# A nanobody against a Pseudomonas DUF6957 protein

The target was a DUF6957 family protein from Pseudomonas. All structures and changes in binding described here were predicted, and none was measured.

Target sequence: MDLLPIVKIANRAGEPIAGVTMSSAPAVEEKLKRTSKPHCFVLAWIVIDVEEADILAPVGSHLLPMVMYGHHVVFDSTGRLKQGDAVLTQFATYYDARGIFETADTVHILLQQGFRKTAHMDTVRAAWAGTPGR

Starting nanobody: DVQLQASGGGSVQAGGSLRLSCVASQNILDFKLMGWYRQVPGSQRERVALINLRGTWIAGSVEGRFTISRDNAKNSIYLQMNNLKPEDSAVYYCRAVGSGTYWGQGTQVTVSS

Modelled complex:
Amino acid sequence: MDLLPIVKIANRAGEPIAGVTMSSAPAVEEKLKRTSKPHCFVLAWIVIDVEEADILAPVGSHLLPMVMYGHHVVFDSTGRLKQGDAVLTQFATYYDARGIFETADTVHILLQQGFRKTAHMDTVRAAWAGTPGR
Amino acid sequence: DVQLQASGGGSVQAGGSLRLSCVASQNILDFKLMGWYRQVPGSQRERVALINLRGTWIAGSVEGRFTISRDNAKNSIYLQMNNLKPEDSAVYYCRAVGSGTYWGQGTQVTVSS
């Protein structure tokens, strides 16, 4: 993993934002198990507003200009990510601002406190290029 | 062939509210993404608020003050703007993304201190 783009994002100022508390996490998971969509619990996360992401969006774009970087995967229902792995997502299809960050293939449950930050599209592209499993 | 008609702009004192409307010439469920952008002369357009079929995005600079919504029956999206500040003064444009990208003509919002 190339860490330089991630360090640039992590070093920017951000606003603290609450996610799903540990005490409410089992109830959230129970609701998600009623669907077939994979889910992933994440600690130490950053939701990232991506500058210039969608002005040139192609036909059919339904994505929000947000990605999420998690320093610590707690649990991944598919088993592809192991506990302690980092994760950087594609663009969100949905974000409730209370700890549910959904992409096309996965619902991410953002545990406890994280941050909301901004990054340029070029930084995000560089981070994607350095992330295993892309 | 797609037309977006924005309205609801005007002049208001700081702290006031305005509601912008954008009416589409066709069924807005045909658009996967719609939203509001704003532009001050000499600057690039900036994103203000977006809405897709599942949820919304609000720019950090207006979070807590602006809300985007959709009324499918009226083929419209709205931007509710509360606690307006002089820095919110701009031409506001609506945009829709479907088979292509379409822009409305814009509506002027002026906030005086």

Residues are numbered sequentially along each chain, without an antibody scheme. The starting design sat against a long target loop, with binder L50 and W57 on its P65 and binder N52 hydrogen-bonded to the backbone of target H62 and T93. Binder R47 and R95 formed salt bridges with target D54, binder R54 with target E102, and binder E63 with target R116.

Each candidate carried changes to the binder and was compared with the reference, the best design up to that point.

## 1. N52I and G98A

N52 in CDR2 held the backbone of target H62 and T93, and G98 in CDR3 made a backbone hydrogen bond with target G60. The candidate ranked far lower, with no reliable pose. Isoleucine cannot replace asparagine's side-chain hydrogen bonds, although alanine may also have strained CDR3.

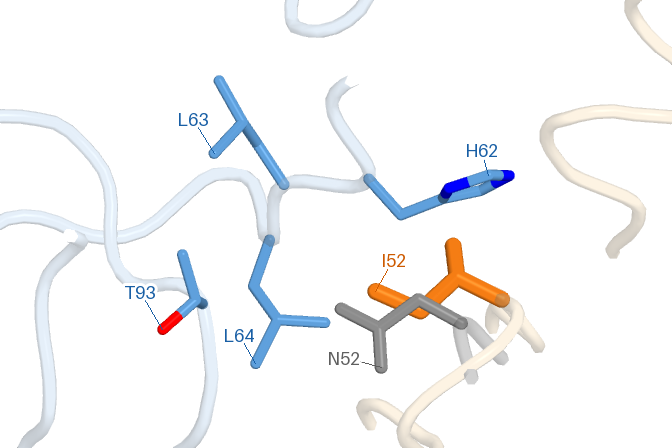
N52I near target H62 and T93, with the old side chain gray, the new one orange and target residues blue. Throughout, dashed lines are the polar contacts of just the one model drawn; the description keeps to bonds found in a majority of the models.

## 2. T56G, S99R and G100R

T56 in CDR2 grazed target L64 and Y95, while S99 and G100 in CDR3 brushed target V59. Together the changes were predicted to strengthen binding, and the candidate became the reference. G56 remained marginal and neither arginine found a lasting partner, so the contacts left the gain unexplained.

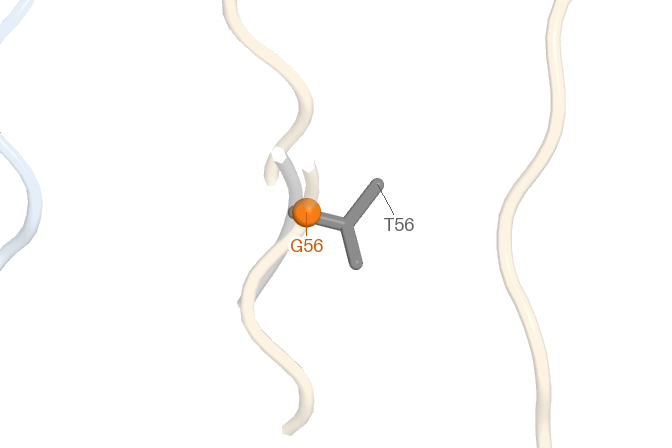
T56G, with no target residue near enough to draw.

## 3. R54A, I58L and G98K

R54 lay on target Y94 and paired with E102, though near the like-charged target K37. The I58 backbone bonded to target R116, and G98 now lacked a steady contact. This was a much poorer predicted binder, of uncertain placement. Removing the salt bridge plausibly contributed.

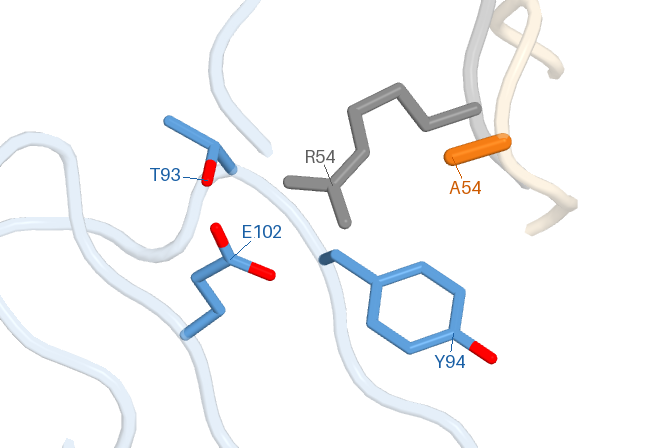
R54A beside target Y94 and E102.

## 4. R54K and V97H

Here R54 kept its charge, and V97 in CDR3, which skimmed target S61, grew larger. The ranking was essentially unchanged, and the reference stayed. Lysine preserved the Y94 and E102 contacts, and histidine bonded to the backbone of target G60 and S61. Binder R47 lost its bond to target V50, and binder W57 its packing on target L64, perhaps offsetting this.

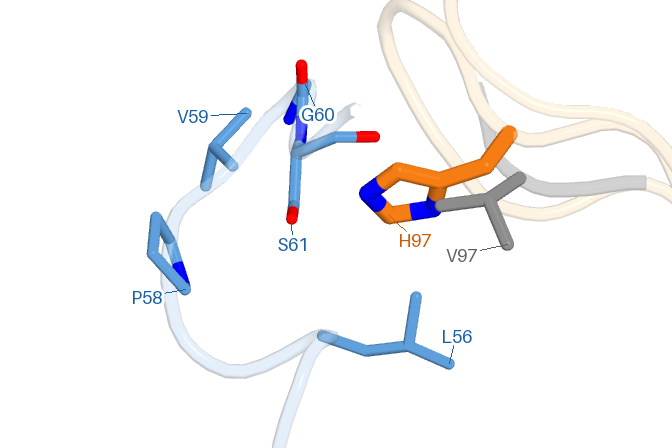
V97H near target G60 and S61.

## 5. R54F, R99F and R100Y

Aromatics replaced R54, the partner of target E102, and two CDR3 arginines without stable contacts. They were predicted to destabilize the complex greatly, and no dependable pose emerged. Phenylalanine might pack on target Y94 but cannot form the salt bridge.

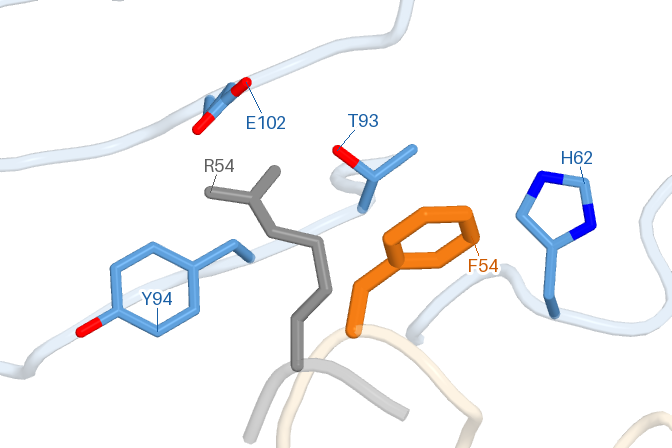
R54F beside target Y94 and E102.

## 6. G55W and W57I

In CDR2, G55 just reached target Y94, while W57 bonded to target D49 and covered L64, P65 and M66. The pair was computed to be highly unfavorable, leaving the pose unresolved. Isoleucine lacks the indole's breadth and hydrogen-bond donor, and W55 may have been too bulky.

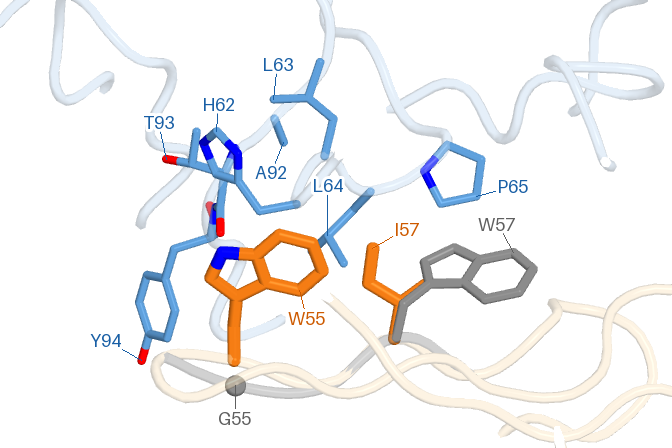
W57I and G55W overlaid on the reference pose, near target L64, P65 and Y94.

## 7. R95T and R99K

R95, at the base of CDR3, bonded to the backbone of target I55, and R99 had no regular partner. The candidate ranked higher and took over as the reference. T95 only grazed target L56, and K99 target V59, but binder Y37 and V97 now packed on L56, and V97 also on target S61. Shortening residue 95 may have made room for that leucine, though neither change was tested alone.

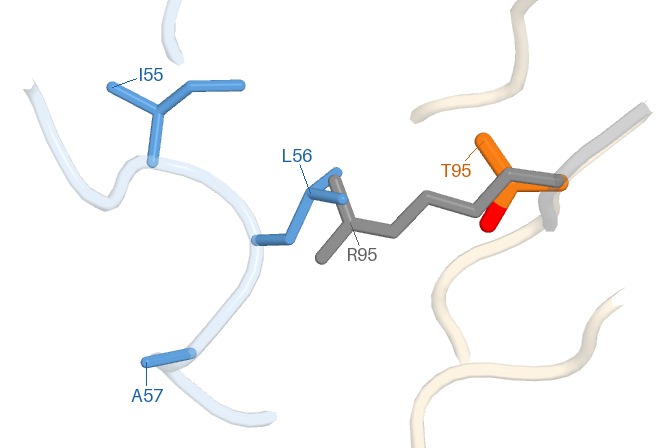
R95T beside target I55, L56 and A57.

## 8. L33V, L50R and T101N

L33 in CDR1 rested on target S61, and L50 on target P65. T101 in CDR3 packed against target L56 and bonded to its backbone. Predicted binding weakened sharply, with no trustworthy pose. All three changes altered packing residues, and arginine probably suited the nonpolar proline badly.

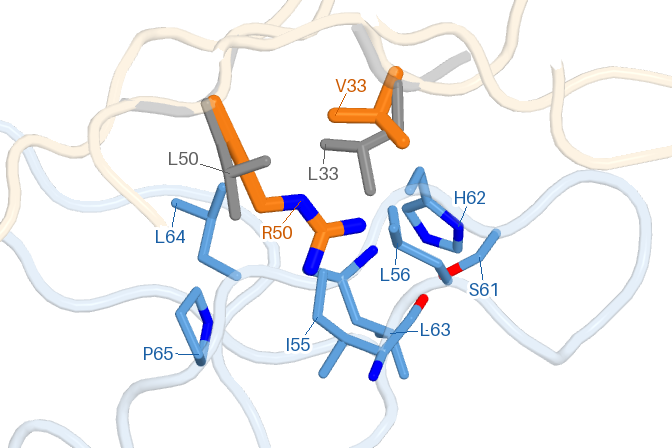
L50R and L33V overlaid on the reference pose, near target S61 and P65.

## 9. K32D, L50I and R54K

K32 in CDR1 lay against target H62, L50 against P65, and R54 against Y94 and E102. The candidate ranked far lower and could not be placed reliably. Since K54 had kept its contacts in candidate 4, the charge reversal or isoleucine's different branching seemed likelier causes.

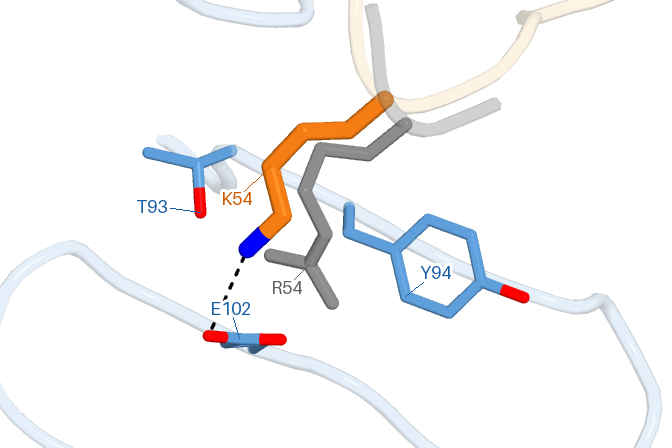
R54K beside target Y94 and E102.

## 10. L33I, G56T and K99S

L33 packed on target S61, while G56 and K99, both returned here to their starting residues, lightly touched target L64, Y95 and V59. The result was a far poorer predicted binder. Yet I33 still met S61, joined by binder K32, and T56 and S99 stayed peripheral. The contacts did not account for the loss.

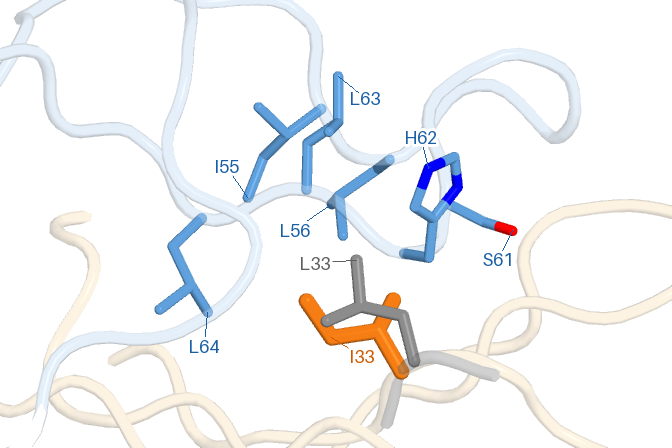
L33I near target S61 and H62.

## 11. L33P and R54Y

These changes replaced L33, on target S61, and R54, on target Y94 and E102. They were computed to be strongly unfavorable, and the pose was uncertain. Tyrosine removed the charge facing E102, and proline may have distorted CDR1.

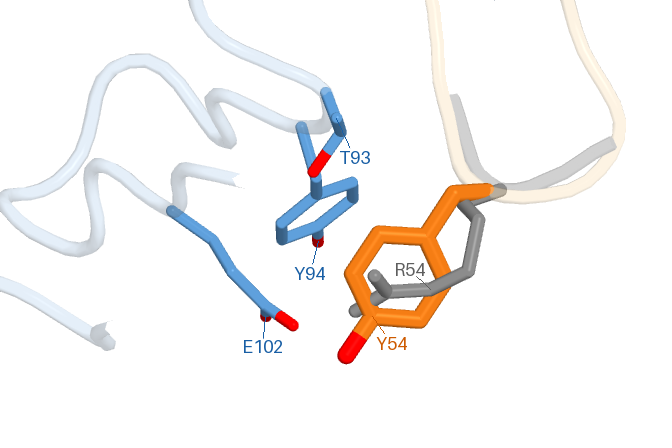
R54Y overlaid on the reference pose, near target Y94 and E102.

## 12. K32D, G55S and T101V

K32 met target H62, G55 skimmed Y94, and T101 held target L56 by packing and a hydrogen bond. The candidate ranked lower. D32 packed on target G60 and H62, and S55 packed on Y94 and bonded to the target Y95 backbone. V101 kept the packing but lost the hydrogen bond, a cost that, with the charge reversal, may have outweighed those additions.

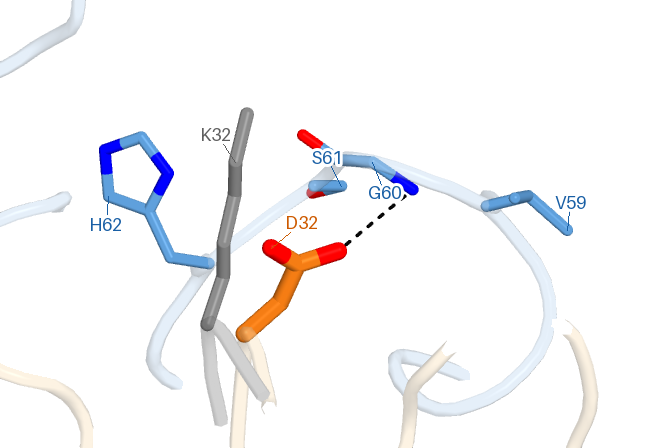
K32D near target G60 and H62.

## 13. K32Y, V97E and R100G

K32 rested on target H62 and V97 on L56 and S61, while R100 had no consistent contact. The changes were predicted to weaken binding greatly. Y32 shifted to target G60, and E97 hardly reached L56, which also lost its packing with binder Y37 and its bond to binder T101. Binder W57 stopped packing on target D49. A carboxylate probably suited the leucine's surroundings poorly.

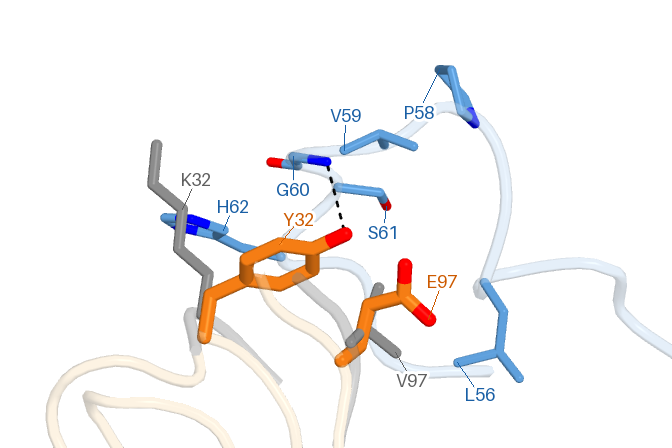
K32Y and V97E near target L56, G60 and H62.

## 14. L33K, G56Y and W57Y

L33 touched target S61, G56 grazed L64 and Y95, and W57 spanned target D49 and L64 to M66. The complex was predicted to be much less stable. K33 bonded to the target L63 backbone, but Y57 lost the D49 hydrogen bond and L64 packing, and binder Y37 and V97 left target L56. One new polar contact apparently could not repay these losses.

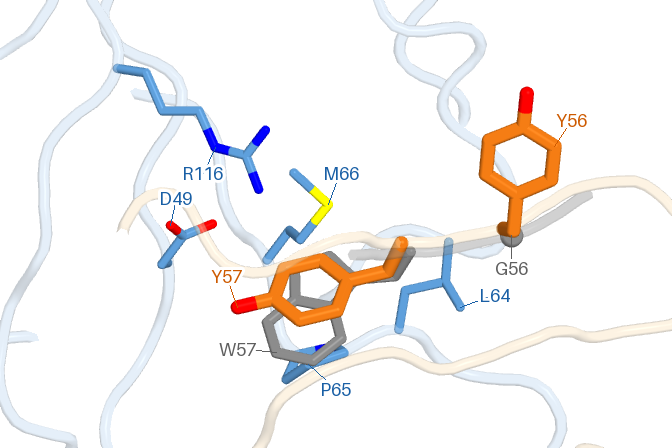
W57Y and G56Y near target D49, L64 and P65.

## 15. K32R, L50R and R54K

Two basic residues were exchanged, K32 on target H62 and R54 by target E102, along with L50 on target P65. This candidate ranked far lower, without a credible pose. L50R, shared with candidate 8, was the least conservative change and the likeliest cause.

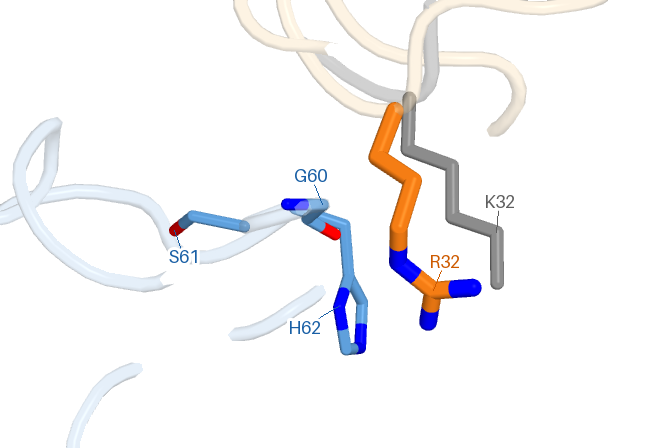
K32R overlaid on the reference pose, near target S61 and H62.

## 16. W57I, K99Q and T101I

W57 covered the patch around target P65, K99 brushed V59, and T101 bonded to the target L56 backbone. The combination was computed to be very unfavorable, and its placement was unclear. Both isoleucines removed hydrogen-bonding groups, which probably mattered.

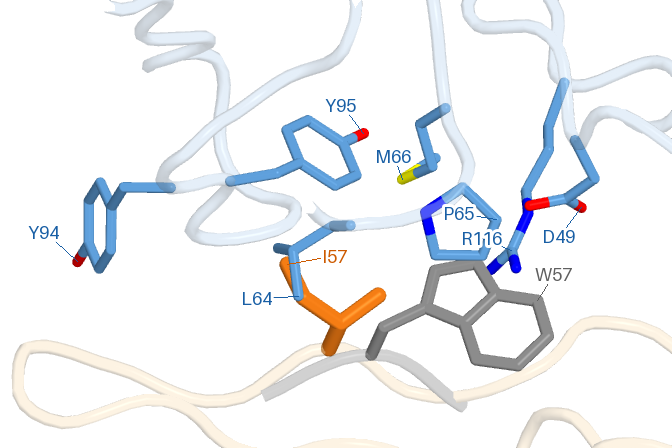
W57I overlaid on the reference pose, near target D49, P65 and M66.

## 17. K32E and L53R

K32 packed on target H62, and L53 in CDR2 made no lasting contact. The candidate was a much poorer predicted binder. E32 moved to target S61, while R53 found no partner. Charge reversal may have hurt, but these contacts explained little of so large a drop.

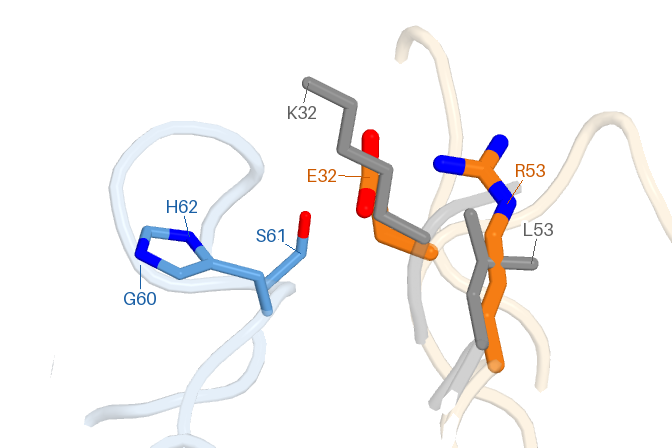
K32E and L53R, with target G60, S61 and H62.

## 18. L33E, N52Y and G56D

L33 lay on target S61, N52 held the backbone of H62 and T93, and G56 skimmed target L64 and Y95. The changes were predicted to destabilize the complex severely, and no pose was well supported. Tyrosine was probably too large for asparagine's role, though either added acid could have contributed.

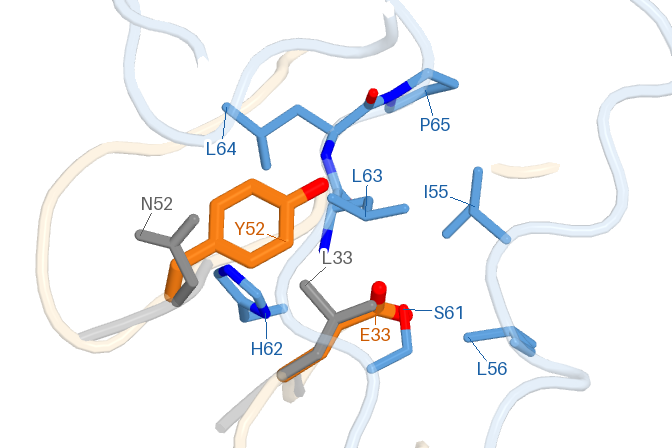
N52Y and L33E overlaid on the reference pose, near target S61, H62 and L63.

## What the predictions favor

Candidate 7 was best overall, carrying T56G, R95T, S99K and G100R relative to the start. It ranked far higher than the starting design, with moderate confidence in its predicted interface.

Final sequence: DVQLQASGGGSVQAGGSLRLSCVASQNILDFKLMGWYRQVPGSQRERVALINLRGGWIAGSVEGRFTISRDNAKNSIYLQMNNLKPEDSAVYYCTAVGKRTYWGQGTQVTVSS

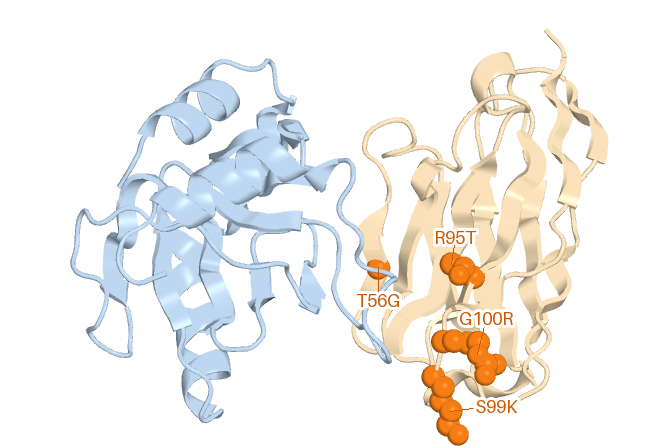
The final complex, with the target pale blue, the binder pale orange and changed side chains as orange spheres.

The predictions favored nonpolar packing around two target residues. L56 was met by binder Y37, V97, T101 and W103, with a short threonine at 95 nearby. P65 was met by binder R47, L50 and W57, whose indole also bonded to target D49.

Polar contacts framed these patches. The models favored a positive side chain at binder 54 for target E102, and small hydrogen-bonding residues, N52 and T101, against the target backbone. Binder E63 paired with target R116 but was never varied.

Candidates ranked lower when they removed the charge at binder 54, replaced K32, L33, N52, W57 or T101, or put charge at 50 or 97. Those changes look best avoided, though each came with others, so its individual cost remains an inference.